# Nanobody substitutions against an apicomplexan TBC domain protein

A phenylalanine on a helix, directly beside a tryptophan, marked this site on a TBC domain containing protein from Apicomplexa. All structures and outcomes here were computed, and none was measured.

Target: MFCLQDHFTFGQPGIQRSVMKLTDIVKRVDEPLYVHLSTQGVDFLQMSFRWMNCLLMREFPLRCIIRLWDTYIAEHAEGFSSFHVYVCAVFLVFWSQQLKQMNFQQLMIFIQNFPTADWTEQEMETLLAEA

Starting nanobody: QVQLVESGGGLVQAGGSLRLSCAASGSLSGLLTVGWYRQAPGKQRELVAVITSRGSTFYADSVEGRSTISSDNAKNTVYLQLSSLKPEDTAVYYCNAVFRDGGSILDQSSYWGQGTQVTVSS

Here is the predicted structure of the unmutated complex.
């Protein structure tokens, strides 16, 4: 498990700011998705906490995480956290067409189980290029 | 353009099985996912299953353990095998394909079939 520990307790201001930024990005990039998630009652903090706390490491197979990590290292320290929020936004919006067809219960299950098990570096590179 | 045609629906008794087919015609260049959705009268459309172009799958809780989504790339067809059918599974089943349209992965188009009726009698 590659999650951040101990330094960040639940409710940390950094995570809250990242989730607010994520919300703003999604609203600007895909307003229909934002409206749908809001209408169904999806809380952006609840949806994205694991992505922020674990840097997406629970969302992809190891081969994709290695590729993601290589990019994070190349971004230098200050740009890293801002870039991560954009990666999360692109990852969410990638599924927009499917998500807009789901009610609250399906949304929460799907979002926690995105079907990325067979993704390779190619899929990850495509996400990173967009971010 | 892509055209999707569902087939395999019909009337079946509870406990029975059906295999639904979604046959695609036209260019499949850029295909990202194929999904099966269903809509019962008076209800909101809901997800049943998704398969990605790489073969990863997702199943809704309501059909998990009773369904299998698969593809036959030689026939450009995606299948949804439903077993242990219940009256609650009665709905029109729709196939949906999502494609990447251009250079950006976020530029996507979605295509729907006309649907196939599944009716499960008790």
């Amino acid at each position: 498990m590659f999650c951040l520990q101990d330094h960040f307790t639940f409710g940390q201001p950094g995570i809250q700011r990242s989730v607010m930024k994520l919300t703003d990005i999604v609203k600007r990039v895909d307003e229909p998705l934002y409206v749908h998630l809001s209408t169904q009652g999806v809380d952006f903090l609840q949806m994205s906490f694991r992505w922020m706390n674990c840097l997406l490491m629970r969302e992809f197979p190891l081969r994709c995480i290695i590729r993601l990590w290589d990019t994070y290292i190349a971004e230098h320290a200050e740009g890293f956290s801002s870039f991560h929020v954009y990666v999360c936004a692109v990852f969410l919006v990638f599924w927009s067409q499917q998500l807009k067809q789901m009610n609250f219960q399906q949304l929460m299950i799907f979002i926690q189980n995105f079907p990325t098990a067979d993704w390779t570096e190619q899929e990850m590179e495509t996400l990173l290029a967009e971010a | 353009q892509v055209q999707l045609v569902e087939s395999g629906g019909g009337l079946v008794q509870a406990g029975g099985s059906l295999r639904l087919s979604c046959a695609a015609s036209g260019s499949l260049s850029g295909l990202l996912t194929v999904g099966w959705y269903r809509q019962a009268p008076g209800k909101q459309r809901e997800l049943v299953a998704v398969i990605t172009s790489r073969g990863s799958t997702f199943y809704a809780d309501s059909v998990e353990g009773r369904s299998t989504i698969s593809s036959d790339n030689a026939k450009n067809t995606v299948y949804l095998q439903l077993s242990s059918l219940k009256p609650e599974d009665t709905a029109v089943y729709y196939c949906n394909a999502v494609f990447r349209d251009g250079g950006s992965i976020l530029d996507q188009s979605s295509y729907w079939g006309q649907g196939t009726q599944v009716t499960v009698s008790s």

That target residue, Phe94, initially met binder Leu32 and Ile105. The binder's CDR2 loop lay along the target from Ile109 to Glu123, while CDR3 reached target Gln97 and Glu130. Each candidate was built from, and compared with, the best design so far.

## Candidate 1

Thr33Ile, Thr57Asp and Leu106Ile made predicted binding much weaker. No reliable pose emerged. Isoleucine cannot reproduce the hydrogen bond from binder Thr33 to target Gln98, although any of the substitutions could have been responsible.

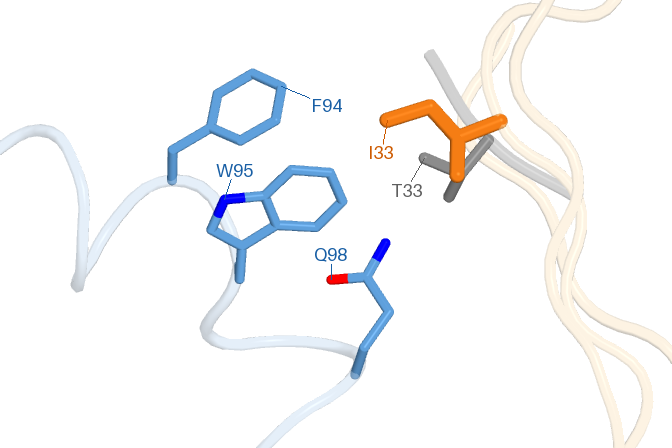
Thr33Ile overlaid on the earlier pose near target Phe94, Trp95 and Gln98, with the old side chain gray, the new orange and target residues blue. Each close-up shows one of several predicted models, with close polar atoms joined by dashes; the text counts only contacts that most of the models share.

## Candidate 2

With Gly55Phe and Ser56Gly, the design underperformed in silico. Binder Ser56 had rested against target Pro115 and hydrogen-bonded to Asp118, whereas glycine only grazed both. The added phenylalanine offered no apparent compensation.

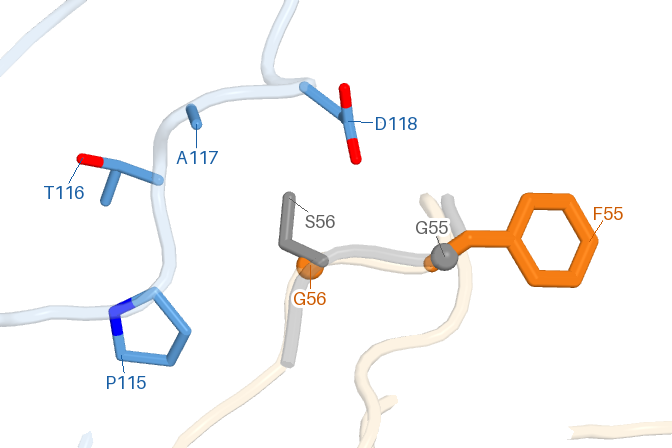
Ser56Gly and Gly55Phe beside target Pro115, Thr116, Ala117 and Asp118.

## Candidate 3

Ser104Arg with Ile105Pro was expected to give a much weaker binder. Its placement was uncertain. The serine had hydrogen-bonded to target Glu130 and the isoleucine had covered Phe94, Thr126 and Glu130; proline may also have distorted the loop.

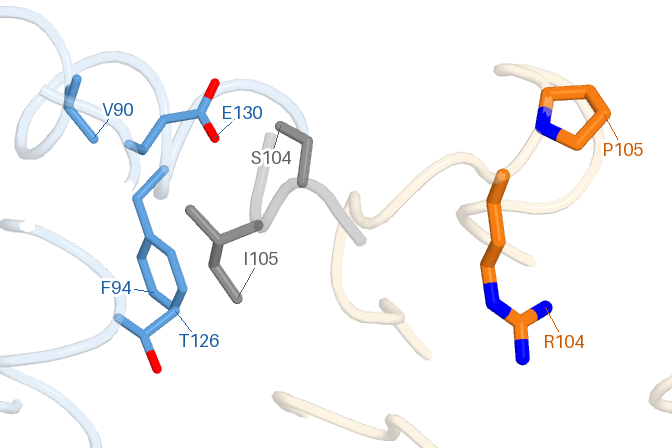
Ile105Pro and Ser104Arg overlaid on the earlier pose near target Val90, Phe94, Thr126 and Glu130.

## Candidate 4

Arg100Lys and Ser110Asn strengthened predicted binding and were carried forward. Asparagine lay against target Gln97 and hydrogen-bonded to it, where serine had scarcely reached. Binder position 100 stayed marginal, so the amide pairing is a plausible, though unisolated, explanation. Binder Tyr37 also gained a hydrogen bond to target Gln98.

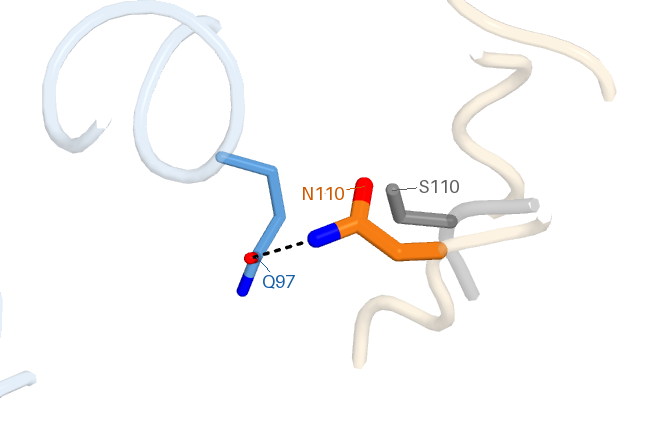
Ser110Asn beside target Gln97.

## Candidate 5

Predicted binding was weaker with Phe58Ile and Asn110Ser. The binder's aromatic ring had spanned target Ile109, Phe110, Asn113 and Pro115, but the smaller isoleucine reached only Phe110 and Asn113. Returning to serine also removed the hydrogen bond to target Gln97.

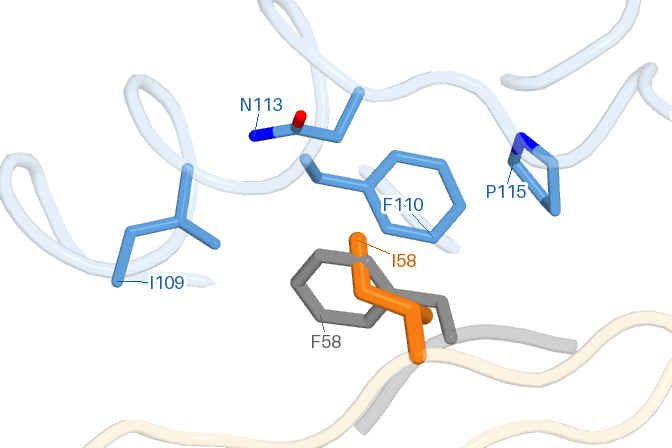
Phe58Ile beside target Ile109, Phe110, Asn113 and Pro115.

## Candidate 6

The Thr33Leu and Thr52Ile candidate underperformed badly in silico. It could not be placed reliably. Both threonines had touched target Trp95, and Thr33 had hydrogen-bonded to target Gln98, so larger side chains without hydroxyls may have fitted poorly.

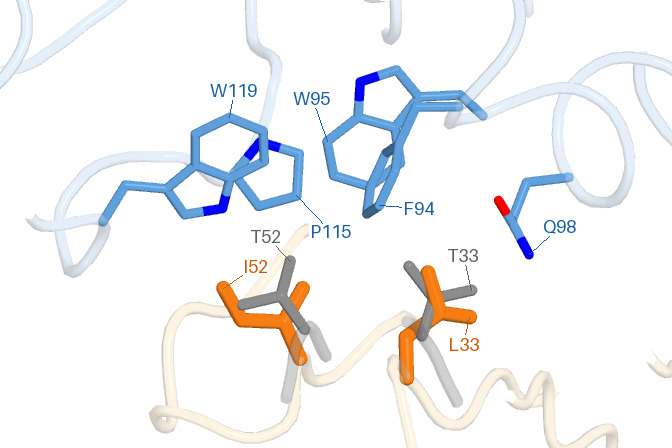
Thr33Leu and Thr52Ile near target Trp95, Gln98 and Pro115.

## Candidate 7

Combining Thr33Asn with Ser104His weakened predicted binding. Their respective hydrogen bonds to target Gln98 and Glu130 survived, but asparagine lost threonine's close fit against target Trp95 and Gln98. Hydrogen bonding alone may therefore be insufficient at binder position 33.

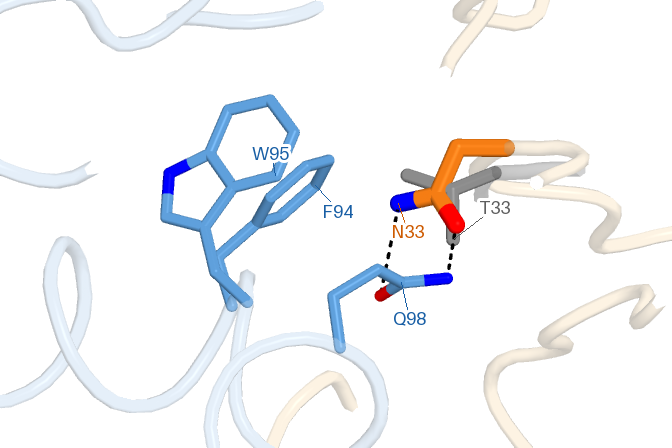
Thr33Asn beside target Phe94, Trp95 and Gln98.

## Candidate 8

A weaker binder was expected from Ser104Thr and Asn110Asp. Threonine preserved the hydrogen bond to target Glu130. Aspartate still touched target Gln97 without hydrogen-bonding to it, possibly leaving a charge poorly compensated at the interface.

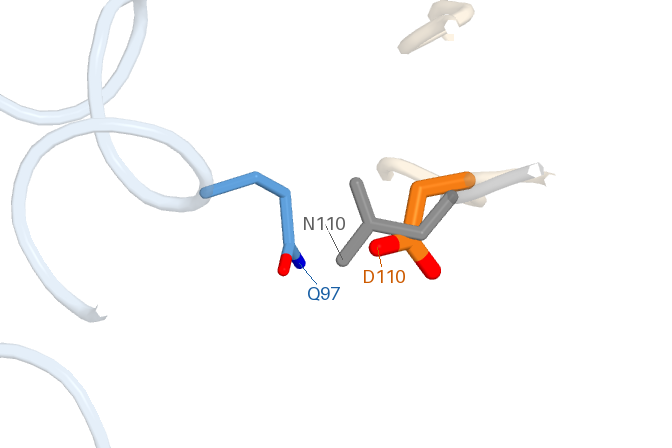
Asn110Asp beside target Gln97.

## Candidate 9

Gly35Ser and Ser56Ile left predicted binding far weaker. The new serine hydrogen-bonded to target Gln98, but isoleucine lost Ser56's bonds to the target backbone at Ala117 and Asp118. It lay against target Asp118, Trp119 and Glu123 instead, a largely acidic setting that probably suited a hydroxyl better.

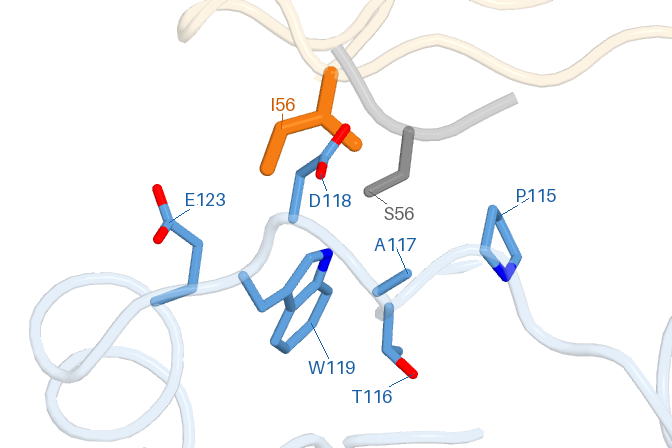
Ser56Ile near target Ala117, Asp118, Trp119 and Glu123.

## Candidate 10

With Arg54Gln and Asn110Arg, the design greatly underperformed in silico. No dependable pose was found. Neutral glutamine could not replace binder Arg54's salt bridge to target Glu123, and the new arginine may have been awkward beside target Gln97.

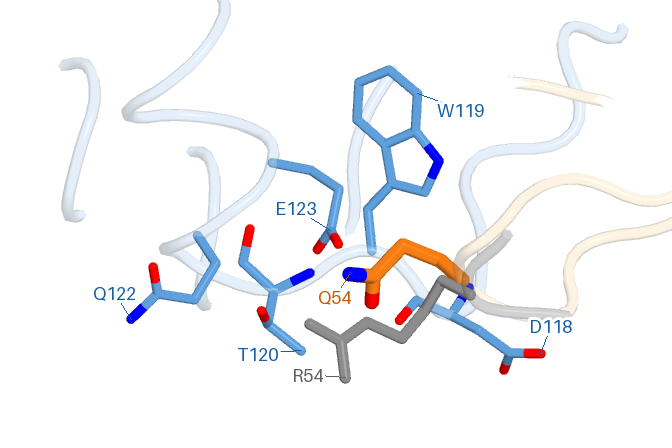
Arg54Gln overlaid on the earlier pose near target Asp118, Thr120 and Glu123.

## Candidate 11

Lys100Phe, Asp107Arg and Asn110Leu together outperformed candidate 4 in silico, giving the new best design so far. Leucine lay against target Gln97, suggesting that a hydrogen bond there was dispensable. Neither of the other new residues touched the target consistently, and the contacts did not explain the gain.

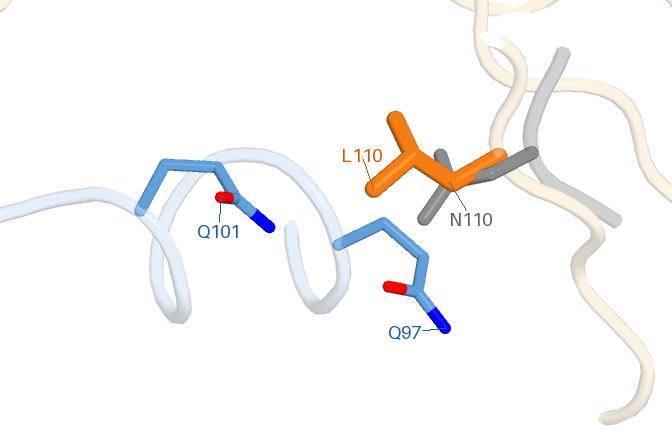
Asn110Leu beside target Gln97 and Gln101.

## Candidate 12

Predicted binding became much weaker with Phe58Tyr and Leu110Arg. The pose was unreliable. Tyrosine's hydroxyl may have disturbed the largely nonpolar patch around target Phe110, while arginine at binder position 110 again accompanied a large loss.

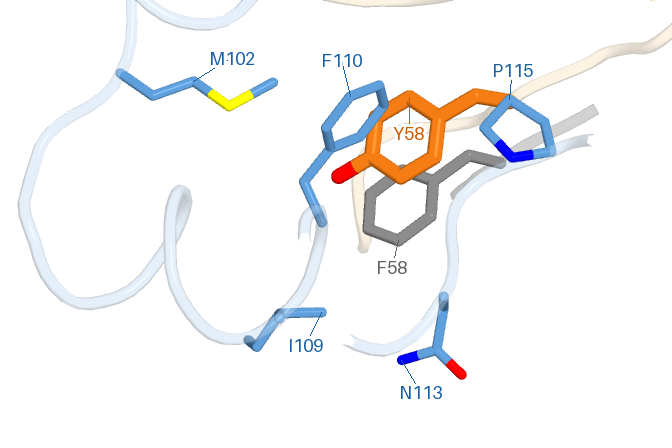
Phe58Tyr near target Met102, Ile109, Phe110, Asn113 and Pro115.

## Candidate 13

Arg54Lys, Phe58Leu and Leu110Tyr were expected to produce a far weaker binder. Without a trustworthy pose, the cause remained unclear. Lysine retains the charge but lacks arginine's broad hydrogen-bonding group, which had engaged target Thr120, Gln122 and Glu123.

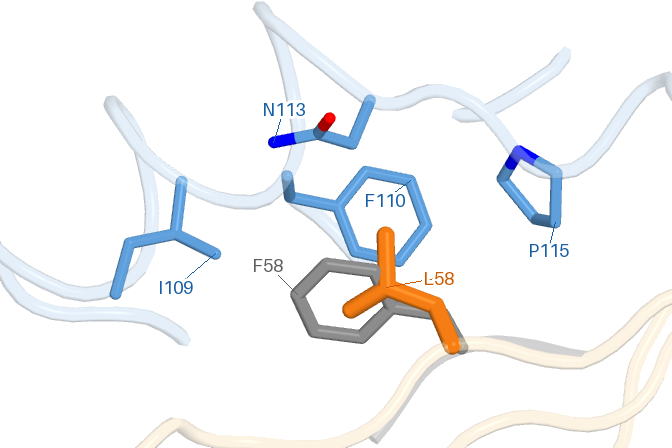
Phe58Leu beside target Ile109, Phe110, Asn113 and Pro115.

## Candidate 14

The pairing of Thr33Leu and Phe58Leu underperformed severely in silico. Binder Leu33 still touched target Trp95 and Gln98 but made no hydrogen bond, and Leu58 fell short of target Ile109. Nonpolar bulk apparently could not replace both a hydroxyl and a flat ring.

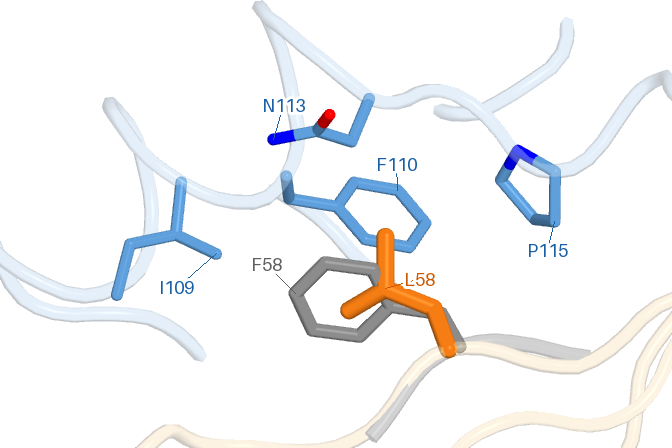
Phe58Leu with target Ile109, Phe110, Asn113 and Pro115.

## Candidate 15

Leu32Phe, Arg54Ile and Phe58Tyr sharply weakened predicted binding. Isoleucine gave up the salt bridge to target Glu123 and the hydrogen bonds to Thr120 and Gln122, while tyrosine lost target Ile109 and Asn113. Binder Phe32 left target Phe94, which met binder Leu31, Thr33 and Phe100 instead.

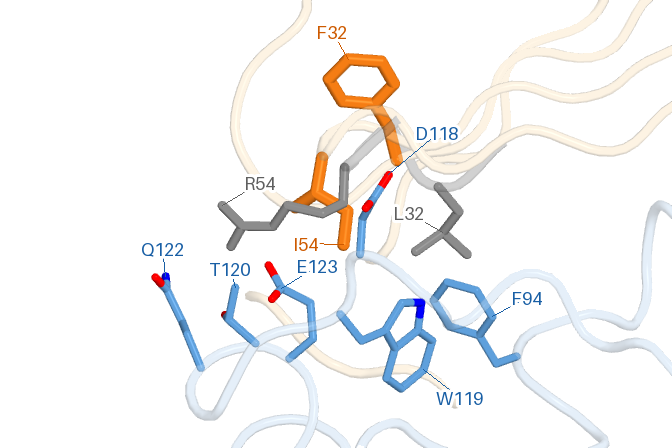
Arg54Ile and Leu32Phe with target Phe94, Asp118, Thr120, Gln122 and Glu123.

## Candidate 16

Leu32Phe with Asp101Gly was expected to give a stronger binder than candidate 11, and both were kept. Neither new residue held a stable contact, but binder Leu31 and Thr33 again met target Phe94, suggesting an indirect effect through loop rearrangement. The previous candidate's loss thus probably owed more to its CDR2 substitutions than to Leu32Phe.

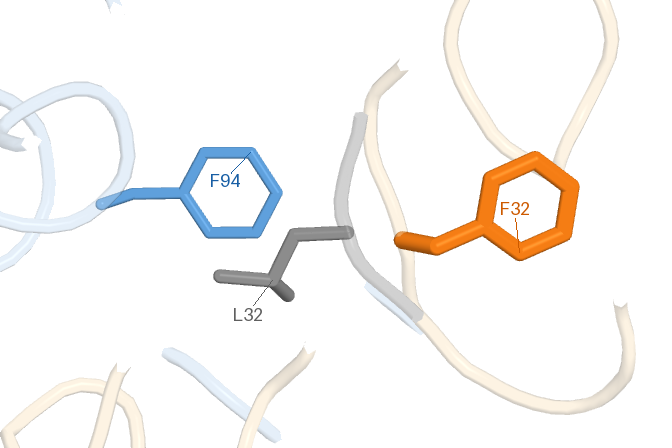
Leu32Phe near target Phe94.

## The final design

Candidate 16 was the best overall, with much stronger predicted binding than the starting nanobody. It carried Leu32Phe, Arg100Phe, Asp101Gly, Asp107Arg and Ser110Leu.

Final nanobody: QVQLVESGGGLVQAGGSLRLSCAASGSLSGLFTVGWYRQAPGKQRELVAVITSRGSTFYADSVEGRSTISSDNAKNTVYLQLSSLKPEDTAVYYCNAVFFGGGSILRQSLYWGQGTQVTVSS

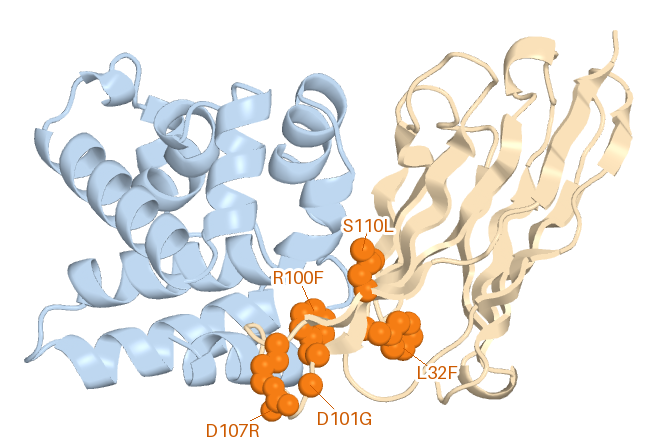
The final complex, with the target pale blue, the binder pale orange and side chains that differ from the start as orange spheres.

## What the predictions favored

In the binder's CDR2, the predictions favored Arg54 for its salt bridge to target Glu123, a small hydroxyl at Ser56 for the target backbone at Ala117 and Asp118, and an unmodified Phe58 ring across target Ile109, Phe110, Asn113 and Pro115. In CDR1, Thr33 combined a close fit against target Trp95 with a hydrogen bond to Gln98.

Target Phe94 ended up surrounded by binder Leu31, Thr33, Phe100 and Ile105, a mostly nonpolar set, while binder Ser104 hydrogen-bonded to target Glu130. At binder position 110, the favored designs placed a neutral, medium-sized asparagine or leucine against target Gln97.

Because substitutions always came in groups, these preferences are inferences. The predictions argued against charge at binder position 110, proline at 105, removing the hydroxyls at 33 and 56, and replacing Arg54 or Phe58.